The target is an SDR family NAD(P)-dependent oxidoreductase from Halieaceae, possibly just one domain of it.

Target sequence: MLKDRCDVTSDEDLERVLAVNVVGINAINRTLLPQMPRGSSVLYVGSTLSEKAVAGAFSYVVSKHAQLGMMRATCQDLMGRGIHTALICPGFTDTTMLRQHVGNDESVLADLGAMNSFGRLVAPDEIADLILWAINTRWSTAPCSMAI

Starting minibinder: MLFMDLFRNGRYYELEIDSARENGRIRIRVKVKMYDEDGEEEEDEYEVRSFDELDDLLRRIMQ

In silico complex, binder last:
């Protein structure tokens, strides 16, 4: 059961999710972007929740929407450097991190999978395949969201 | 998660970088695939506990 609702989310929980999903990315960008030459790529791996929402995931939805904004800002700030920027929006993916978050509750996992277009959790290899496809087609070059 | 690829010093790198909090502390996992000039792939995974340690790690890996 997703229980992170707008009227009960603590400041601490919101801050924790933002520290991981937003501030952590800012720090990585600050470290790596100065070192990236023309032809490099920066792919934000967001979520379908970067552009959509579900009930009970307030902090997560906010953080994933922020990543869309970060991708768009990154694209503008890197203009002229020949660095490809995009956001990939996978559905709910079967990862150790997701399972730990929901406590391996199989009914919650099934509910999350049902929100995806194929009615199941995405396999991590499917995300990896999409990432490889995106970097191999980067000459198409405009910043974009990509969903699977 | 953040995925990056770049060429540096004649080598191609693919980086997957994730951060999380565990017990109130940040943990950053970095998966690095490096392809040498012959196309041979090496893959390593690292874990650091701060963004300063991340900077040090990335500078060492991509020398």
């Amino acid at each position: 059961m997703l229980k992170d609702r707008c009227d009960v989310t603590s400041d601490e929980d919101l801050e924790r999710v933002l520290a991981v999903n937003v501030v952590g990315i800012n720090a990585i960008n600050r470290t790596l972007l100065p070192q990236m030459p023309r032809g490099s790529s920066v792919l934000y791996v967001g979520s379908t929740l970067s552009e959509k929402a579900v009930a009970g995931a307030f902090s997560y939805v906010v953080s994933k929407h922020a990543q869309l904004g970060m991708m768009r800002a990154t694209c503008q700030d890197l203009m002229g450097r020949g660095i490809h920027t995009a956001l990939i929006c996978p559905g709910f993916t079967d990862t150790t991190m997701l399972r730990q978050h929901v406590g391996n509750d199989e009914s919650v996992l099934a509910d999350l999978g049902a929100m995806n277009s194929f009615g199941r959790l995405v396999a991590p290899d499917e995300i990896a395949d999409l990432i490889l496809w995106a970097i191999n087609t980067r000459w198409s070059t405009a910043p974009c969201s990509m969903a699977i | 998660m953040l995925f990056m690829d770049l060429f540096r010093n004649g080598r191609y790198y693919e980086l997957e970088i994730d951060s999380a909090r565990e017990n109130g502390r940040i943990r950053i996992r970095v998966k690095v695939k490096m392809y040498d000039e012959d196309g041979e792939e090496e893959e390593d995974e690292y874990e650091v506990r701060s963004f300063d340690e991340l900077d040090d790690l990335l500078r060492r890996i991509m020398q």

All structures and binding effects here are a prediction model's estimates, not measurements.

## Variant 1: positions 12, 15 and 62

Binder Tyr12 goes to Phe, Leu15 to Met and Met62 to Ser. Predicted binding is reduced relative to the template (the best design so far, here the starting one). In the template, Leu15 rests against target Leu32, while the other two only graze the target. The variant has no reliable placement, and the three effects can't be separated.

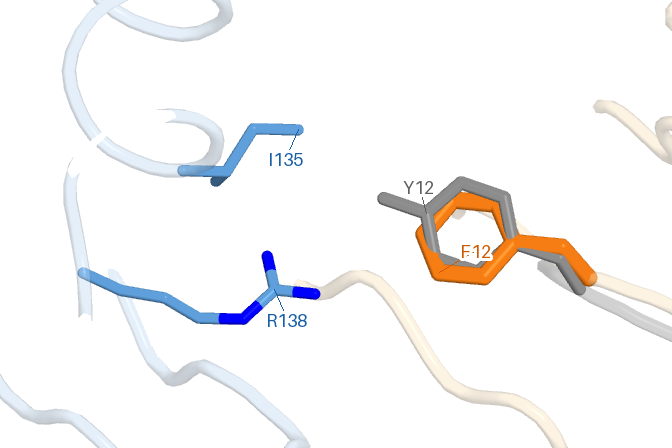
Tyr12 to Phe near target Ile135 and Arg138, overlaid on the template's pose, with the old side chain gray, the new one orange and target residues blue. Dashes in these pictures mark polar contacts in a single prediction; the text counts only contacts that most of the models share.

## Variant 2: positions 14, 15 and 20

Glu14 to Pro, Leu15 to Tyr and Ala20 to Met, all in the binder's second strand, have a negative predicted effect. The model finds no convincing pose. Proline lacks the backbone NH used in strand pairing, and tyrosine may be too bulky beside target Leu32.

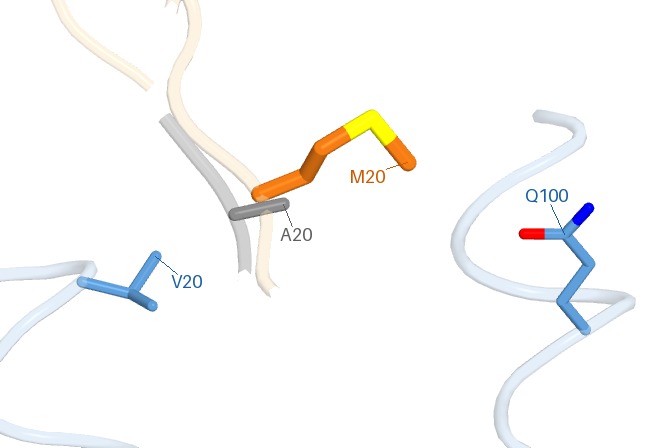
Ala20 to Met near target Val20 and Gln100, overlaid on the template's pose.

## Variant 3: position 4

Met4 to Asp, in the binder's first strand, is inferior by the computed score. Methionine nestles among target Leu32, Met36 and Val42, whereas the aspartate version can't be placed with confidence. Burying a charge among those greasy side chains is the likely cost.

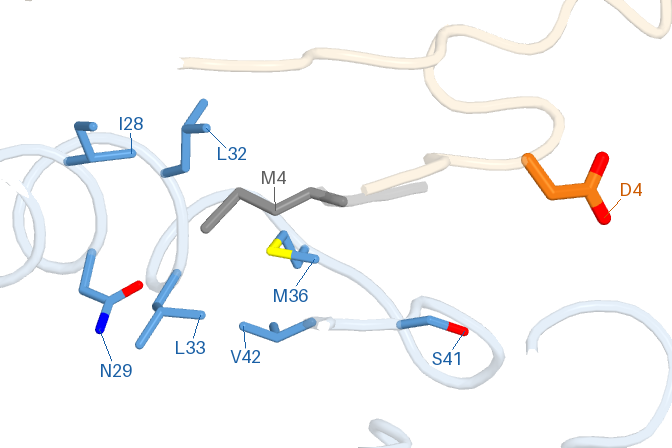
Met4 to Asp near target Leu32, Met36 and Val42, overlaid on the template's pose.

## Variant 4: positions 2, 17 and 58

With Leu2 to Arg, Ile17 to Lys and Leu58 to Asn, predicted binding is sharply reduced. Binder Leu2 lies against target Ile25, Ile28 and Tyr44, Ile17 against Ile28, and Leu58 against Leu32. Making all three charged or polar presumably spoils the hydrophobic match, and no dependable pose remains.

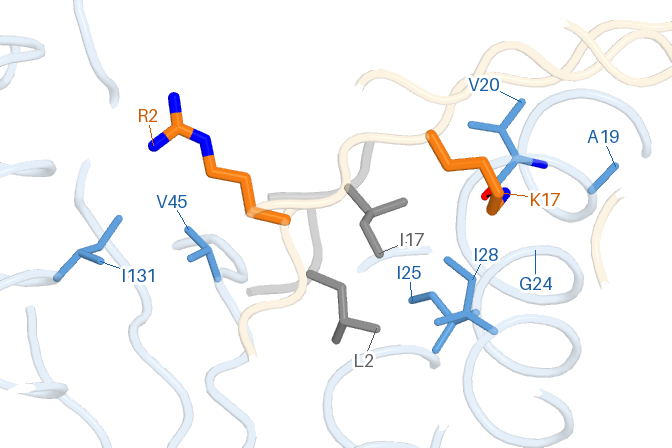
Leu2 to Arg and Ile17 to Lys near target Ile25 and Ile28.

## Variant 5: positions 3, 17 and 55

Phe3 to Arg, Ile17 to Met and Asp55 to Ala leave predicted binding about unchanged. Binder Phe3 pairs its backbone with target Leu43 and contacts Leu43, Ile131 and Ile135. In the variant the pose shifts, and Arg3 pairs with target Val45, taking over from binder Met1. Met17 keeps target Ile28 and adds Gly24, while Ala55 still touches Thr31. The rearrangement may offset the lost aromatic ring. The template stays.

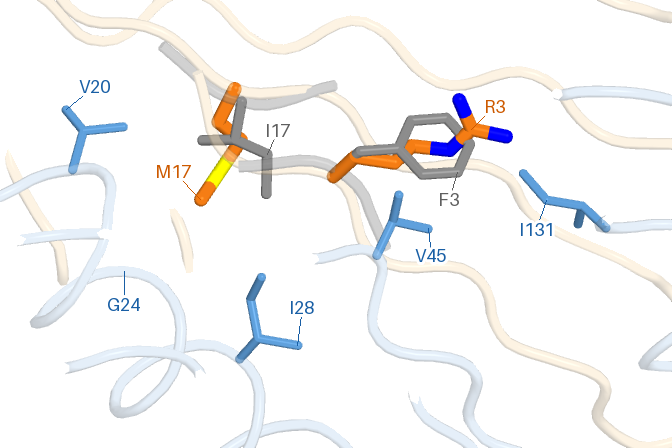
Phe3 to Arg and Ile17 to Met near target Gly24, Ile28 and Val45, with the old binder laid onto the new pose.

## Variant 6: positions 2, 3 and 17

The predicted effect of Leu2 to Glu, Phe3 to Ser and Ile17 to Tyr is strongly negative. The binding mode becomes uncertain. Plausibly, glutamate is a poor partner for target Ile25 and Ile28, and serine is too small to cover Ile131 and Ile135.

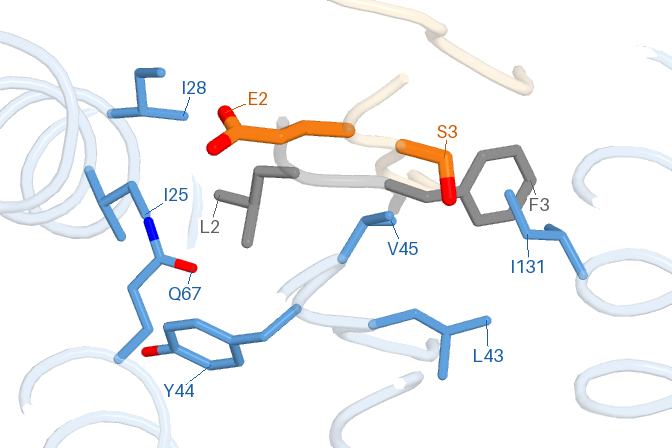
Leu2 to Glu and Phe3 to Ser near target Ile25, Leu43 and Ile131, overlaid on the template's pose.

## Variant 7: positions 1 and 20

Met1 to Val with Ala20 to Tyr reduces predicted binding. Binder Met1 meets target Val45 through both packing and a backbone hydrogen bond, while Ala20 just brushes target Val20. With no trustworthy new pose, the cause stays open.

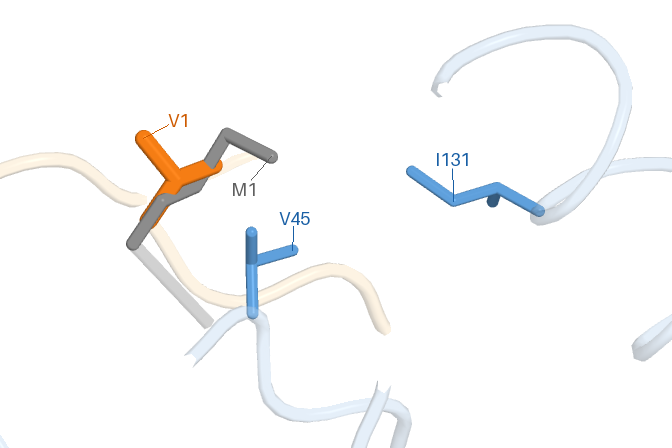
Met1 to Val near target Val45 and Ile131.

## Variant 8: positions 6 and 8

After Leu6 to Ile and Arg8 to Leu, predicted binding is essentially unchanged. The pose shifts: position 6 trades target Met36 and Pro37 for Leu32, and Leu8 picks up Met36. Binder Met1 leaves target Val45 and hydrogen-bonds to Asn21 and Lys64. Gains and losses seem to cancel, and the template is kept.

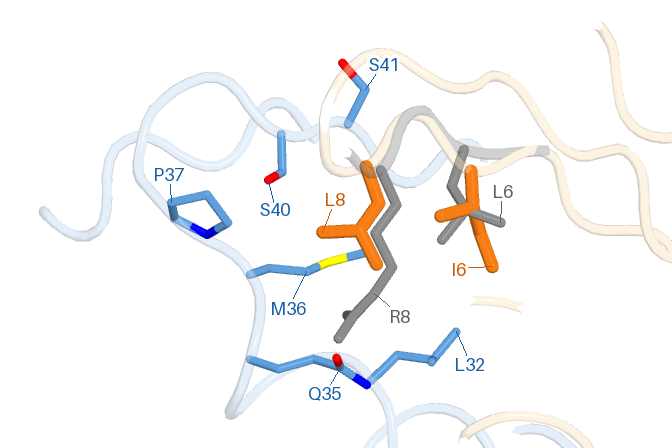
Leu6 to Ile and Arg8 to Leu near target Leu32, Met36 and Pro37, with the old binder laid onto the new pose.

## Variant 9: position 19

Ser19 to Asn, in the binder's second strand, improves predicted binding. Both side chains hydrogen-bond to the backbone of target Val20, but asparagine also fits against Val20 and Gly24. Glycine leaves room on a helix surface, which the larger amide probably fills. This becomes the template.

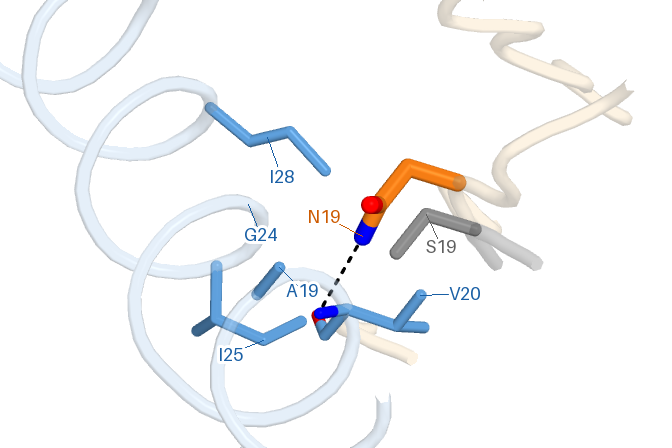
Ser19 to Asn near target Val20, Gly24 and Ile28.

## Variant 10: positions 21 and 55

Arg21 to Glu with Asp55 to Ser is far inferior by the computed score. Yet Glu21 forms a salt bridge with target Arg16, and Ser55 adds a hydrogen bond to target Thr31. Binder Leu2 loses target Ile25 and Leu54 loses Thr31, but other packing is gained, so the contacts don't explain the drop.

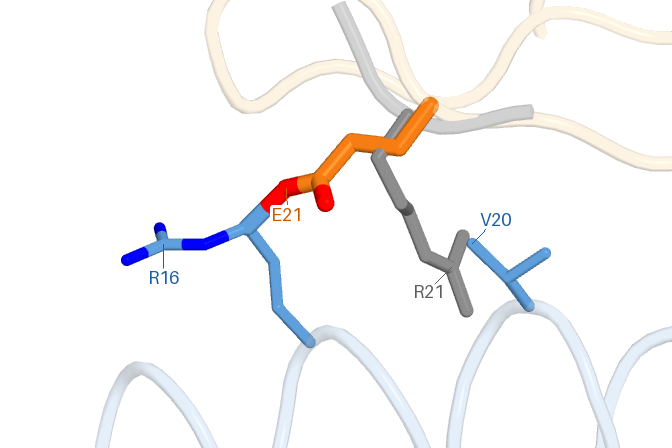
Arg21 to Glu near target Arg16 and Val20, with the old binder laid onto the new pose.

## Variant 11: positions 1 and 17

Predicted binding is greatly reduced by Met1 to Trp and Ile17 to Leu. No pose is well supported. Tryptophan may crowd target Val45, or leucine may fit target Ile28 and Leu32 less well than isoleucine, which also suits a strand better.

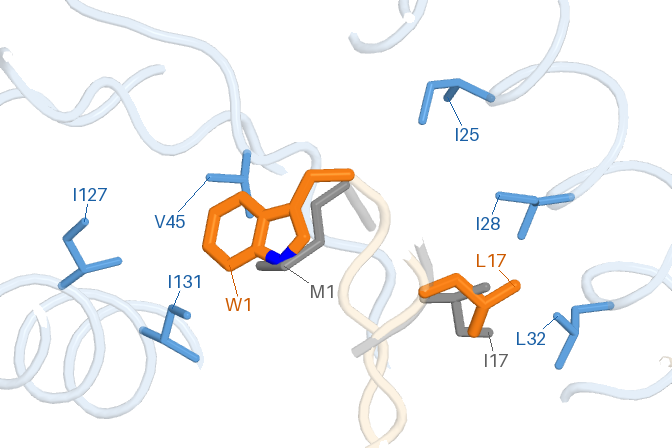
Met1 to Trp and Ile17 to Leu near target Ile28, Leu32 and Val45, overlaid on the template's pose.

## Variant 12: positions 6 and 19

Leu6 to Lys and Asn19 to Arg have a large negative predicted effect. The model can't settle on a complex. Long, charged side chains seem ill suited both to target Pro37, which Leu6 covers, and to Asn19's niche by target Val20 and Gly24.

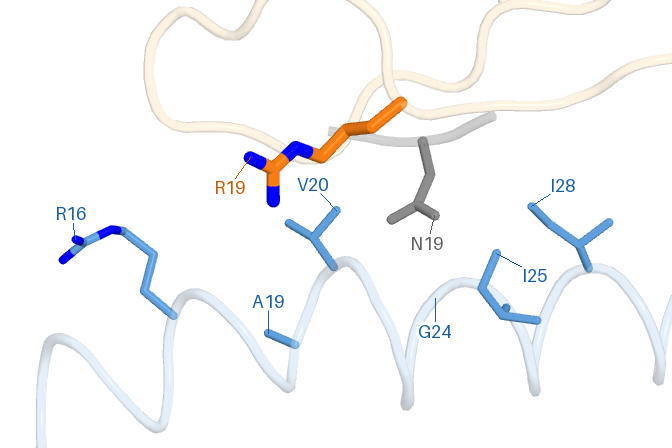
Asn19 to Arg near target Val20 and Gly24, overlaid on the template's pose.

## Variant 13: positions 5, 17 and 51

Asp5 to His, Ile17 to Asp and Phe51 to Gln leave predicted binding much reduced. Binder Asp5 hydrogen-bonds to target Ser41 and forms a salt bridge with Arg138, a bridge histidine can't make. The other changes put polar groups where hydrophobic ones covered target Ala27, Ile28 and Leu32. Any of these could explain why no credible pose emerges.

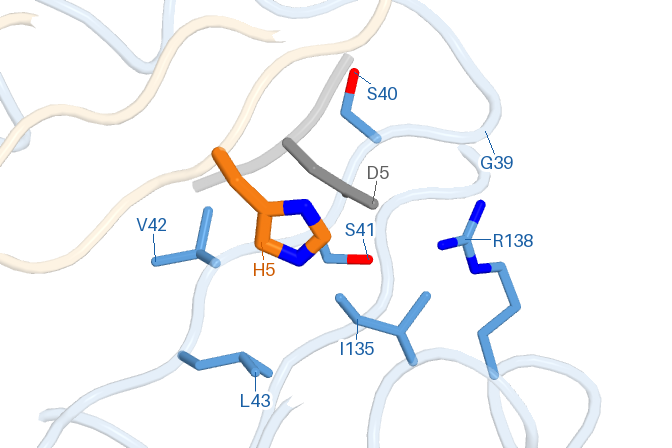
Asp5 to His near target Ser41, Ile135 and Arg138, overlaid on the template's pose.

## Variant 14: positions 30, 55 and 61

The combination of Val30 to Ile, Asp55 to Asn and Ile61 to Val is superior by the computed score. On the binder's helix, Asn55 keeps the contact with target Thr31 and adds a hydrogen bond to Gln35. Positions 30 and 61 have no lasting target contact before or after, but could matter through the binder's own fold. All three carry forward.

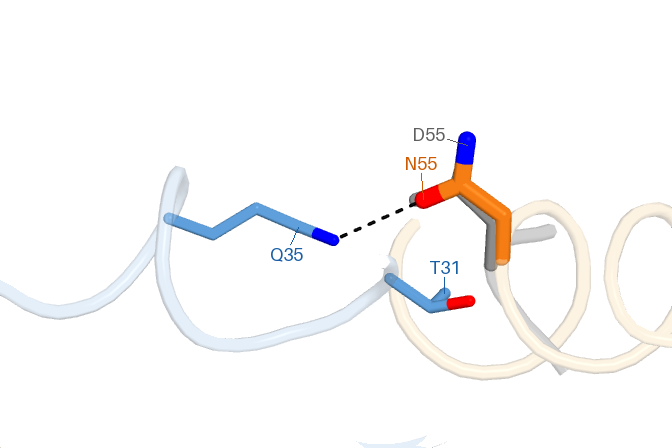
Asp55 to Asn near target Thr31 and Gln35.

## Variant 15: position 19

Asn19 to Ala reduces predicted binding steeply. Alanine loses the hydrogen bond to target Val20 and the contact with Gly24, and only skims Val20. Together with the serine result, this suggests that both the bond and the close fit count.

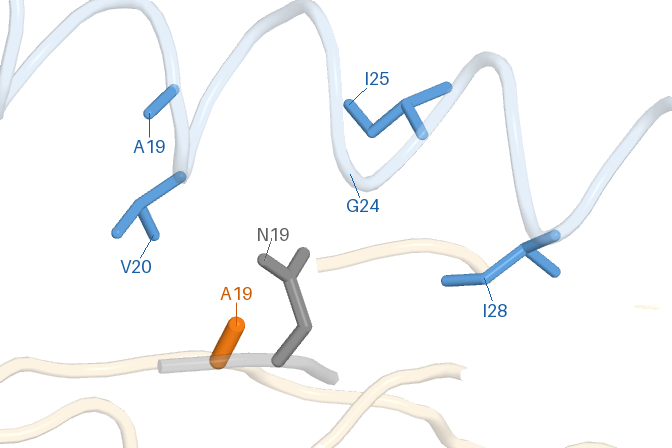
Asn19 to Ala near target Val20 and Gly24.

## Variant 16: positions 3, 19 and 20

For Phe3 to His, Asn19 to Tyr and Ala20 to Met, the predicted effect is heavily negative. The binder adopts a different pose, with His3 at target Glu51, Leu68 and Leu87, Tyr19 hydrogen-bonded to Asp129, and Met20 against Phe118 and Arg120. These contacts apparently don't make up for the original ones.

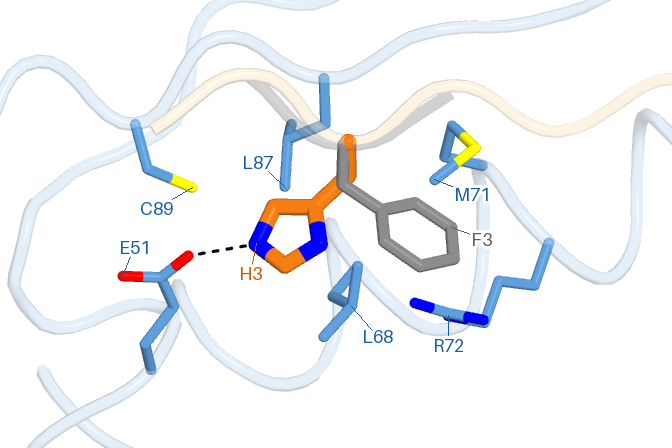
Phe3 to His near target Glu51, Leu68 and Leu87, with the old binder laid onto the new pose.

## Variant 17: positions 2, 8 and 17

Leu2 to Val, Arg8 to Ala and Ile17 to Gln give a design far inferior by the computed score. Its placement is unresolved. Arg8 hardly reaches target Gln35, so the likelier cause is near target Ile28, where one binder partner gets shorter and another turns polar.

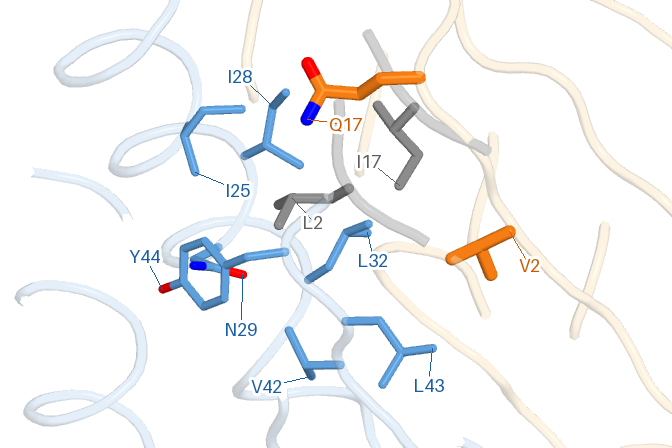
Leu2 to Val and Ile17 to Gln near target Ile25, Ile28 and Tyr44, overlaid on the template's pose.

## Variant 18: positions 51 and 58

With Phe51 to Leu and Leu58 to Ile, both in the binder's helix, predicted binding is improved. Leu51 keeps target Ala27 but gives up Ile28, and Ile58 stays on Leu32. Binder Asn19 and Leu54 now reach Ile28, and Arg21 hydrogen-bonds to the backbone of target Ala19. The smaller leucine may let its neighbors settle closer, though neither change is tested alone. Both are kept.

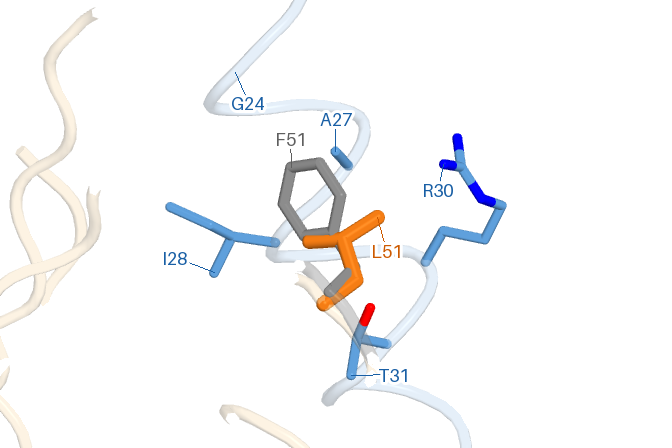
Phe51 to Leu near target Ala27, Ile28 and Thr31.

## What this target wants

Variant 18 is the best overall, with a confidently modelled interface and predicted binding greatly improved over the start. It carries Ser19 to Asn, Val30 to Ile, Phe51 to Leu, Asp55 to Asn, Leu58 to Ile and Ile61 to Val.

Final sequence: MLFMDLFRNGRYYELEIDNARENGRIRIRIKVKMYDEDGEEEEDEYEVRSLDELNDLIRRVMQ

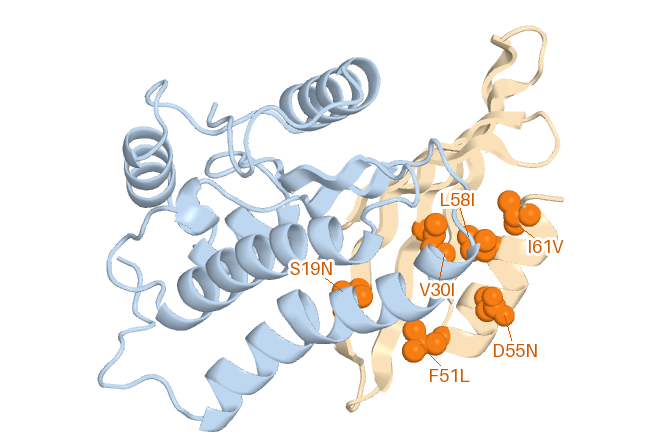
The final complex, with the target pale blue, the binder pale orange and side chains that differ from the start as orange spheres.

The predictions favor a binder whose residues 1, 3 and 5 pair their backbones with target Val45, Leu43 and Ser41. Along that strand, hydrophobic Leu2, Met4 and Leu6 cover target Ile25, Ile28, Leu32, Met36 and Pro37. Binder Phe3 covers target Ile131 and Ile135, although arginine there is tolerated in one shifted pose.

Against the target's helix, the favored binder side chains are aliphatic: Ile17, Leu51, Leu54 and Ile58. Compact polar groups suit two spots, above all Asn19 by target Val20 and Gly24 and, less certainly, Asn55 by target Gln35.

The single changes argue against aspartate at binder position 4 and alanine at 19. The combined changes suggest avoiding charged or polar residues at 2 and 17, and bulky ones at 19. An added salt bridge is no guarantee of better predicted binding.